User: What is the target, and where does the binder sit on it?

Reply: The target is a protein from Oppiidae mites containing the guanine nucleotide exchange domain of the translation elongation factor EF1B beta/delta subunit. The binder, a nanobody, sits on a largely hydrophobic surface formed mostly by beta strands. All structures and binding outcomes here are computational estimates, and none has been measured.

User: The target sequence is: MVVSVQQVDEEAEKAKAERVQAYHEKKSKKAAVIAKSNVILDVKPWDDETDMKAMEAKVRTIAMDGLVWGVSKLVPLAYGIFKLQIVCVVEDEKVSIDDLTEQIEAFEDFVQSVDIAAFQKI

The starting nanobody is: QVQLQQSGGGLVQAGGSLRLSCAASGRTDIFNVMGWFRQAPGKEREFVGGIFRLLDVTTYADSVRGRFTISRDDAKATVYLQMNSLKPEDTAVYYCATGRNIWIGESEEDYDIWGQGTQVTVSS

Folding the sequences together gives this model.
């Protein structure tokens, strides 16, 4: 069976069109609006001797589908004690804030408590 | 939508100071990152510094660290770039930009909305 030159050209154009369409579908899917929220968490240590850098590193090890960590800073509370303020974005349908808070509090050697300092739907 | 209006550029002698302004209008409630970029003739746009406004966390490019300071005035929905100890190498068009990220991105693609640009010229 011999494939004509015109038939080879049509298959090439079809393959090109399929690649272009796949690209547009992928791009459209990336542009889809996903319900997300910005969350600022206050993570408080037990005392002034807690290694706050190590505590932050532990918090950032938490990985959940739909969770992304952002900027953070240390905020003075009293007498050399700081809290960690850390920002994350969560996909509303994938991440339970209660579950996230429990995971952070599970670092019992570092974390006394976690509070939601701010919540902003985006 | 969000629009950014820049002001404050101009000509200044080396060693001098200049303050750029970037005023936001429209829906600004979800755009918490503001970045400053600059582009010298024949060069690519480069990151200068940025701020995550909710926490006042700032980051600066090494070339400007210690000389440039970013601040904000929420009542005016405005972010400032204070440029001190200016050098001829700082001559460029400066752009502010804003984005929805919760980190301070250093690439153009990290930002959604851009100001119109303002010329800064530092004479020797």
């Amino acid at each position: 069976m011999v494939v004509s030159v015109q038939q080879v050209d049509e298959e090439a154009e079809k393959a090109k069109a399929e690649r272009v369409q796949a690209y547009h579908e992928k791009k459209s899917k990336k542009a889809a609006v996903i319900a997300k929220s910005n969350v600022i968490l206050d993570v408080k240590p037990w005392d002034d001797e807690t290694d706050m850098k190590a505590m932050e590193a532990k918090v950032r090890t938490i990985a959940m589908d739909g969770l992304v960590w952002g900027v953070s800073k240390l905020v003075p509370l009293a007498y050399g004690i700081f809290k960690l303020q850390i920002v994350c974005v969560v996909e509303d349908e994938k991440v339970s804030i209660d579950d996230l808070t429990e995971q952070i509090e599970a670092f019992e050697d570092f974390v006394q408590s976690v509070d939601i300092a701010a919540f902003q739907k985006i | 939508q969000v629009q950014l209006q820049q002001s404050g550029g101009g000509l200044v002698q080396a060693g001098g100071s200049l303050r750029l302004s970037c005023a936001a209008s429209g829906r600004t409630d979800i755009f918490n990152v503001m970045g400053w970029f600059r582009q010298a003739p024949g060069k690519e746009r480069e990151f200068v510094g940025g701020i995550f406004r909710l926490l006042d966390v700032t980051t600066y490019a090494d070339s400007v660290r210690g000389r440039f300071t970013i601040s904000r005035d929420d009542a005016k929905a405005t972010v400032y770039l204070q440029m001190n100890s200016l050098k001829p190498e700082d001559t460029a068009v400066y752009y502010c930009a804003t984005g929805r990220n919760i980190w301070i991105g250093e690439s153009e693609e990290d930002y959604d909305i851009w100001g119109q640009g303002t010329q800064v010229t530092v004479s020797s």

How do they meet?

Reply: Numbering runs sequentially along each chain, with no antibody scheme. In the binder's CDR1, Asp29 and Asn32 hydrogen-bond to target Gln120, while Ile30 touches target Ile122. CDR2 lays Phe52, Leu54, Leu55 and Val57 across target Ile40, Val71, Ser72, Lys73 and Val87. CDR3 sets Ile102 against the strands around target Gly70 and Val89.

User: What does Ile102Phe do in the binder?

Reply: It is predicted to destabilize the complex greatly. Ile102 rests against target Trp69, Gly70, Val87, Cys88 and Val89, and its backbone hydrogen-bonds to that of target Val71. With phenylalanine, no reliable binding arrangement emerges. The ring may be too bulky to let the backbones meet.

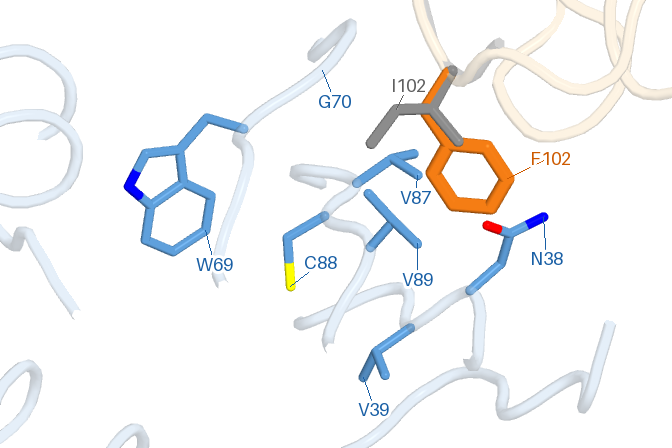
Ile102Phe is overlaid on the parent pose near target Trp69, Gly70 and Val89, with the old side chain gray, the new one orange and target residues blue. The close-ups each come from a single predicted structure, whose polar contacts are dashed; the description keeps to bonds found in a majority of the models.

User: And Leu54Asp in CDR2?

Reply: Predicted binding is sharply reduced. Leu54 makes a hydrophobic contact with target Ile40, whereas the aspartate design cannot be placed with confidence. Burying a carboxylate against isoleucine would probably cost hydration with little in return.

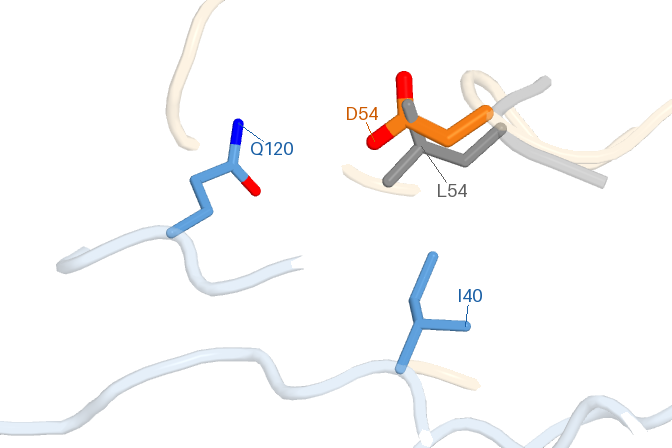
Leu54Asp is overlaid on the parent pose beside target Ile40 and Gln120.

User: What about Leu55Arg, next door?

Reply: This design is predicted to bind far worse. Leu55 touches target Ile40, Val71, Ser72, Lys73 and Val87, with a backbone hydrogen bond to Lys73. Arginine's contacts are uncertain, but a long, positive side chain seems ill suited to a greasy patch bordered by lysine.

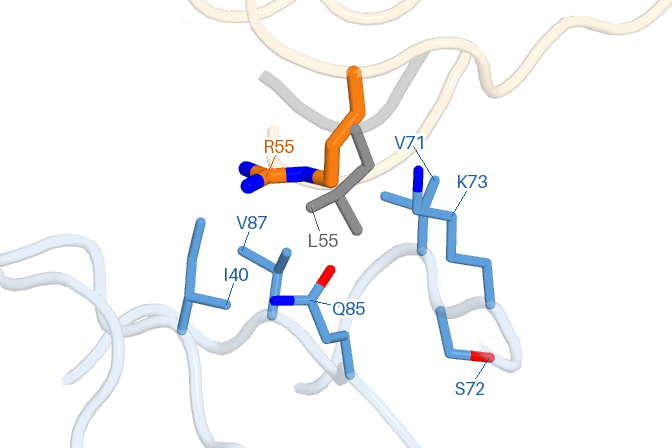
Leu55Arg is shown on the parent pose among target Ile40, Val71, Lys73 and Val87.

User: How does Ile102His fare?

Reply: Predicted binding falls steeply. Isoleucine's fit around target Gly70 and Val89 gives way to an uncertain pose. Histidine is smaller and more polar than phenylalanine, yet both are flat rings, which suggests that shape matters here.

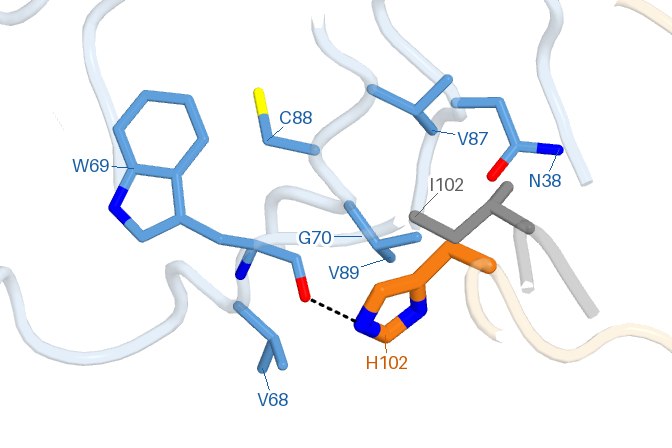
Ile102His appears beside target Trp69, Gly70, Val87 and Val89.

User: What happens with Asp29Leu in CDR1?

Reply: Predicted binding is reduced. Either residue hydrogen-bonds to target Gln120 through its backbone, so the local contact does not explain the decline. Elsewhere, binder Val57 loses touch with target Val71, which may contribute.

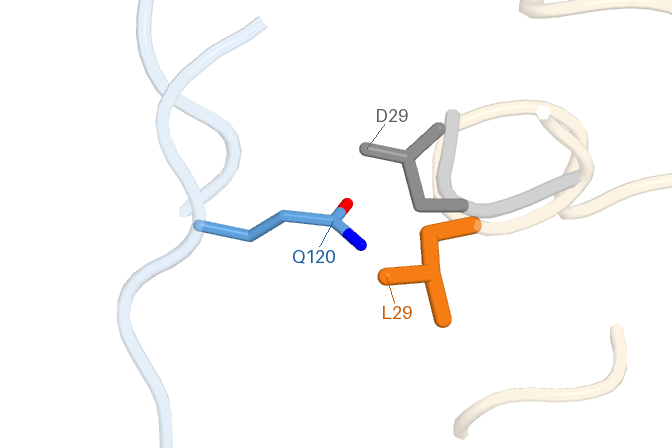
Asp29Leu is shown near target Gln120, with the parent overlaid on the new pose.

User: And Val57Glu together with Glu106Arg?

Reply: The pair is predicted to destabilize the complex severely, leaving no dependable pose. In the parent sequence, Val57 leans on target Val71, while CDR3's Glu106 has no steady target contact. A charge beside that target valine could be costly, but the two effects cannot be separated.

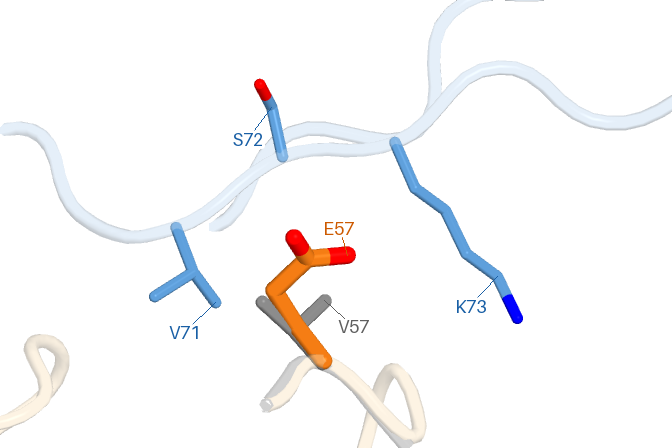
Val57Glu is overlaid on the parent pose near target Val71, Ser72 and Lys73.

User: What about Leu54Thr with Leu55Phe?

Reply: The design is predicted to bind much worse. Both leucines touch target Ile40, and their replacements have no trustworthy placement. Threonine may offer too little hydrophobic surface, or phenylalanine may crowd the patch.

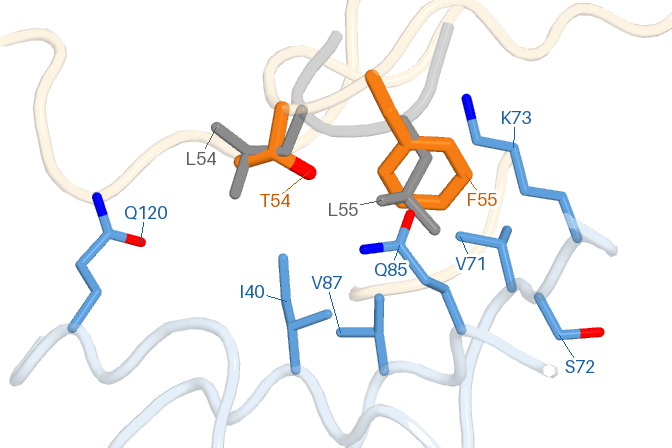
Leu54Thr and Leu55Phe are shown on the parent pose near target Ile40, Lys73 and Val87.

User: How do Phe52Met and Val57Met do together?

Reply: They greatly reduce predicted binding. Binder Phe52 covers target Val71 and Val87, and binder Val57 also meets Val71. The methionines' contacts are unresolved. Both remain hydrophobic, so the loss may reflect altered shape or added flexibility at either position.

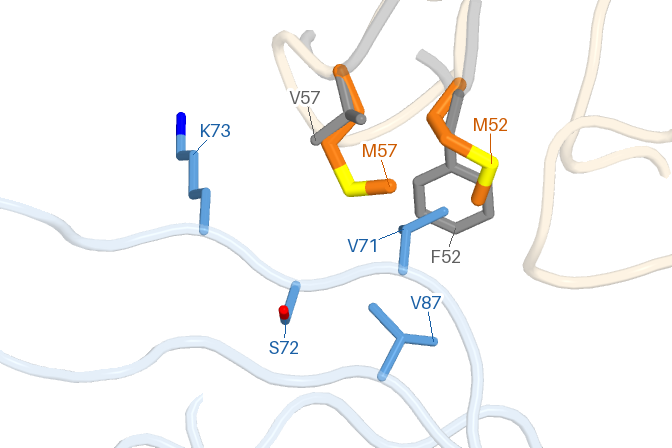
Phe52Met and Val57Met are overlaid on the parent pose by target Val71, Lys73 and Val87.

User: What does Ile102Val do?

Reply: It is predicted to stabilize the complex, and this design becomes the parent sequence. Valine keeps the contacts with target Gly70, Val87, Cys88 and Val89, along with the backbone bond to Val71. It gives up target Trp69, and binder Leu55 loses its contact with target Val71. Those losses do not explain a gain, but perhaps a branched side chain one carbon smaller settles against the strands with less strain.

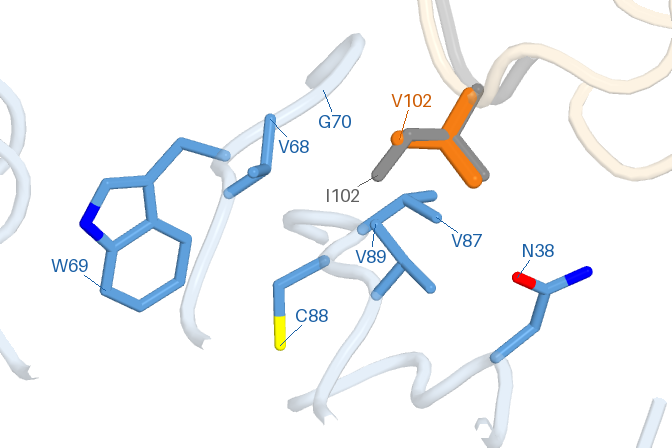
Ile102Val appears among target Trp69, Gly70, Val87, Cys88 and Val89.

User: From that parent sequence, what about Val57Ile with Val102Phe?

Reply: Predicted binding is greatly reduced. In the parent sequence, Val57 touches target Val71 and Lys73, and Val102 lies against target Gly70. The new design has no reliable pose. Phenylalanine at 102 is the likelier cause, given its earlier result alone, though Val57Ile may contribute.

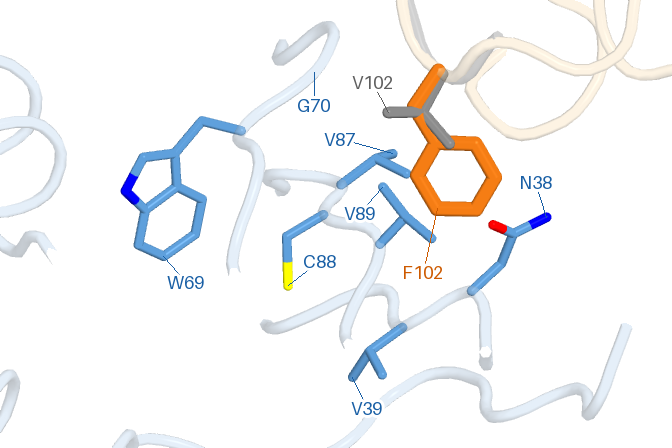
Val102Phe is shown on the parent pose near target Trp69, Gly70 and Val89.

User: And Leu54Trp with Val102Met?

Reply: This combination is predicted to bind far worse, and its placement is uncertain. Tryptophan adds bulk where leucine meets target Ile40, while methionine adds length where valine meets target Gly70 and Val89. Either could overfill its space.

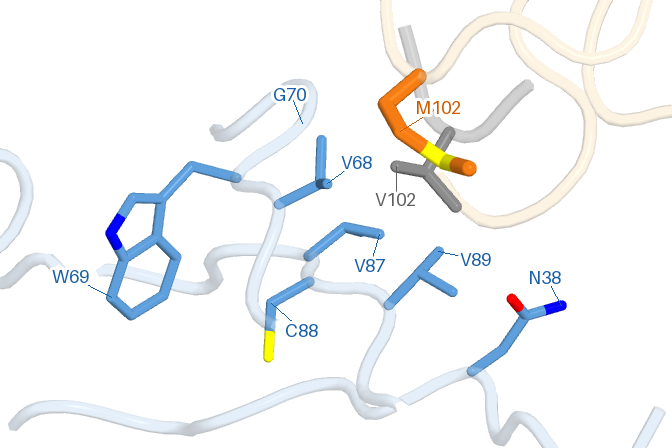
Val102Met appears beside target Gly70, Val87 and Val89.

User: What comes of Phe52Ile with Leu55Ser?

Reply: A large drop in predicted binding follows. Both original residues touch target Val87, and Leu55 also reaches target Ile40 and Lys73. The new contacts cannot be assigned, but losing the ring and introducing a small polar residue plausibly leaves this patch poorly covered.

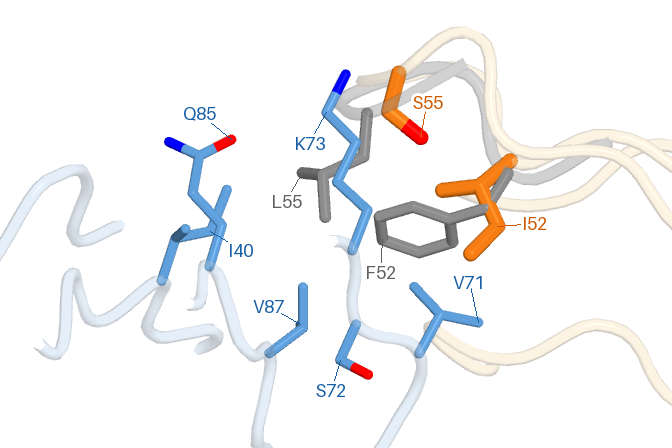
Phe52Ile and Leu55Ser are overlaid on the parent pose near target Ile40, Val71 and Val87.

User: How about Phe52His with Leu55Val?

Reply: These mutations are predicted to destabilize the complex strongly, with no convincing pose. Histidine brings polarity where phenylalanine meets target Val71 and Val87, and valine may fall short of leucine's reach toward target Ile40. Neither can be blamed alone.

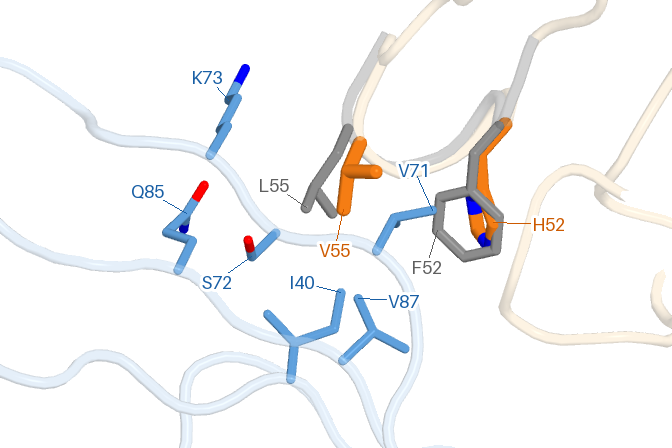
Phe52His and Leu55Val are shown on the parent pose by target Ile40, Val71 and Val87.

User: What about Arg53Ser with Leu55Ile?

Reply: Predicted binding is improved, and both mutations join Val102 in the parent sequence. Ile55 retains leucine's contacts with target Ile40, Lys73 and Val87 and the backbone bond to Lys73, while adding target Val71, Ser72 and Gln85. Position 53 has no steady target contact before or after. Isoleucine branches closer to the backbone, which may suit this surface, but Ser53 could also help by influencing the loop.

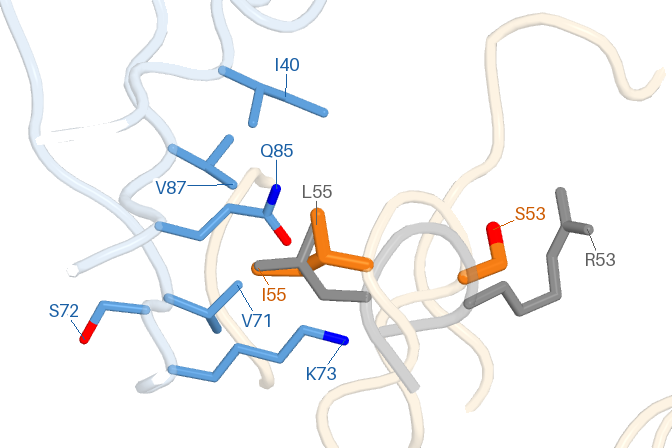
Arg53Ser and Leu55Ile appear with target Ile40, Val71, Ser72, Lys73, Gln85 and Val87.

User: What does Val102Asn do?

Reply: It is predicted to bind much worse. Asparagine keeps the backbone bond to target Val71, still touches Gly70 and Val89, and adds a hydrogen bond to the backbone of target Val68. However, it loses target Val87 and Cys88, and binder Trp103 no longer rests on target Val68. The new bond apparently cannot repay the lost packing and the cost of burying an amide.

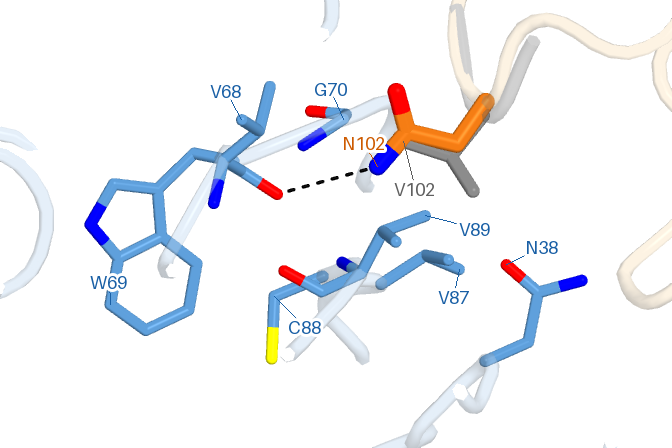
Val102Asn is shown among target Val68, Gly70, Val87 and Val89.

User: And Val33Thr in CDR1?

Reply: The mutation is predicted to destabilize the complex. Neither residue makes a steady target contact, so contacts offer no explanation. Replacing a methyl with a hydroxyl might disturb how the nanobody supports its loops.

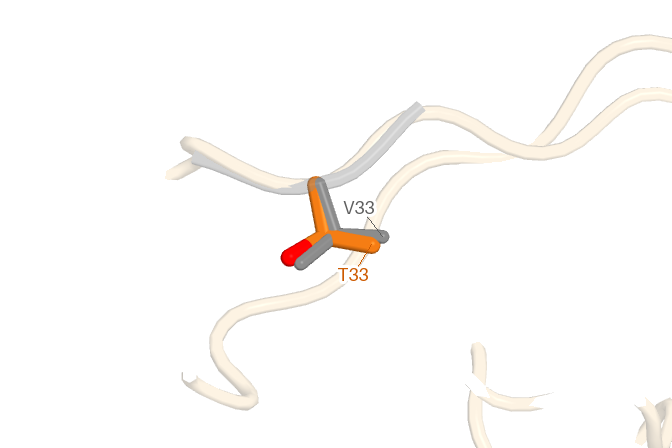
Val33Thr is shown with the parent overlaid on the new pose and no target residue close enough to draw.

User: How does Leu54Phe with Trp103Ser fare?

Reply: Predicted binding is heavily reduced. Leu54 touches target Ile40 and Trp103 touches target Val68, but the new design cannot be positioned reliably. Phenylalanine may fit poorly, serine may sacrifice useful hydrophobic surface, or both.

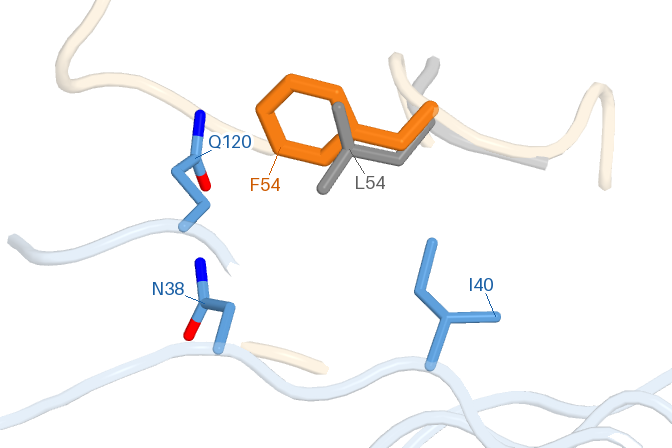
Leu54Phe is overlaid on the parent pose near target Asn38, Ile40 and Gln120.

User: What about Phe52Val with Ile55Phe?

Reply: The pair is predicted to bind far worse, with its contacts left in doubt. Valine shrinks the side chain covering target Val71 and Val87, while phenylalanine enlarges the one by target Ile40 and Lys73. Bulk apparently cannot simply be traded between these positions.

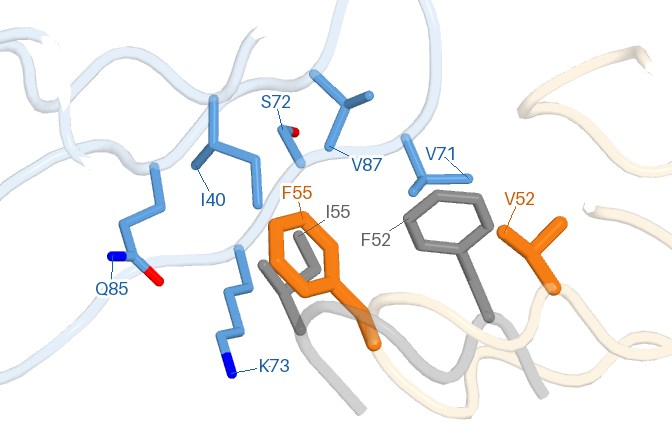
Phe52Val and Ile55Phe appear beside target Ile40, Val71, Lys73 and Val87.

User: Which design is best overall?

Reply: The one carrying Arg53Ser, Leu55Ile and Ile102Val. It is predicted to bind far better than the starting nanobody, although confidence in its modelled interface is moderate.

Its sequence is: QVQLQQSGGGLVQAGGSLRLSCAASGRTDIFNVMGWFRQAPGKEREFVGGIFSLIDVTTYADSVRGRFTISRDDAKATVYLQMNSLKPEDTAVYYCATGRNVWIGESEEDYDIWGQGTQVTVSS

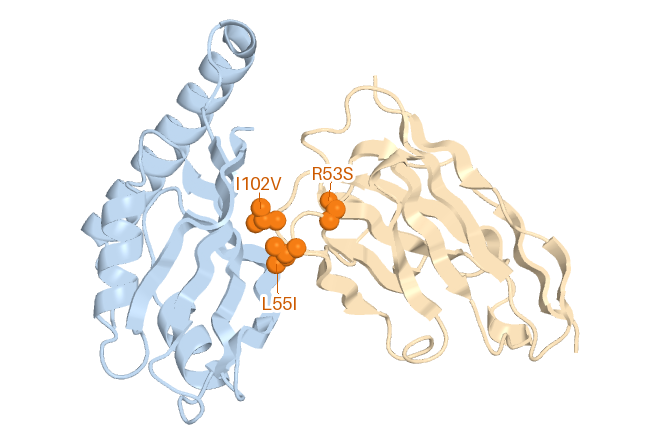
The whole final complex shows the target in pale blue and the binder in pale orange, with side chains that differ from the start as orange spheres.

User: What does this target want from a binder?

Reply: The predictions favor closely fitted hydrophobic side chains over target Ile40, Val71, Val87 and Val89. At binder position 102, they prefer a small, branched, nonpolar residue, valine over isoleucine, with its backbone bonded to target Val71. At 55, they favor isoleucine, seen only alongside Ser53, with its backbone bonded to target Lys73.

Around these, the best design keeps aromatic Phe52 and Trp103 and aliphatic Leu54 and Val57, though much of that evidence comes from paired mutations. Its CDR1 keeps Asp29 and Asn32 bonded to target Gln120, and Ile30 against target Ile122.

The predictions argue against rings or polar groups at binder position 102, aspartate at 54, arginine at 55, leucine at 29 and threonine at 33. Overall, they favor matching the shape of this surface over adding bulk or gaining a hydrogen bond at the expense of packing.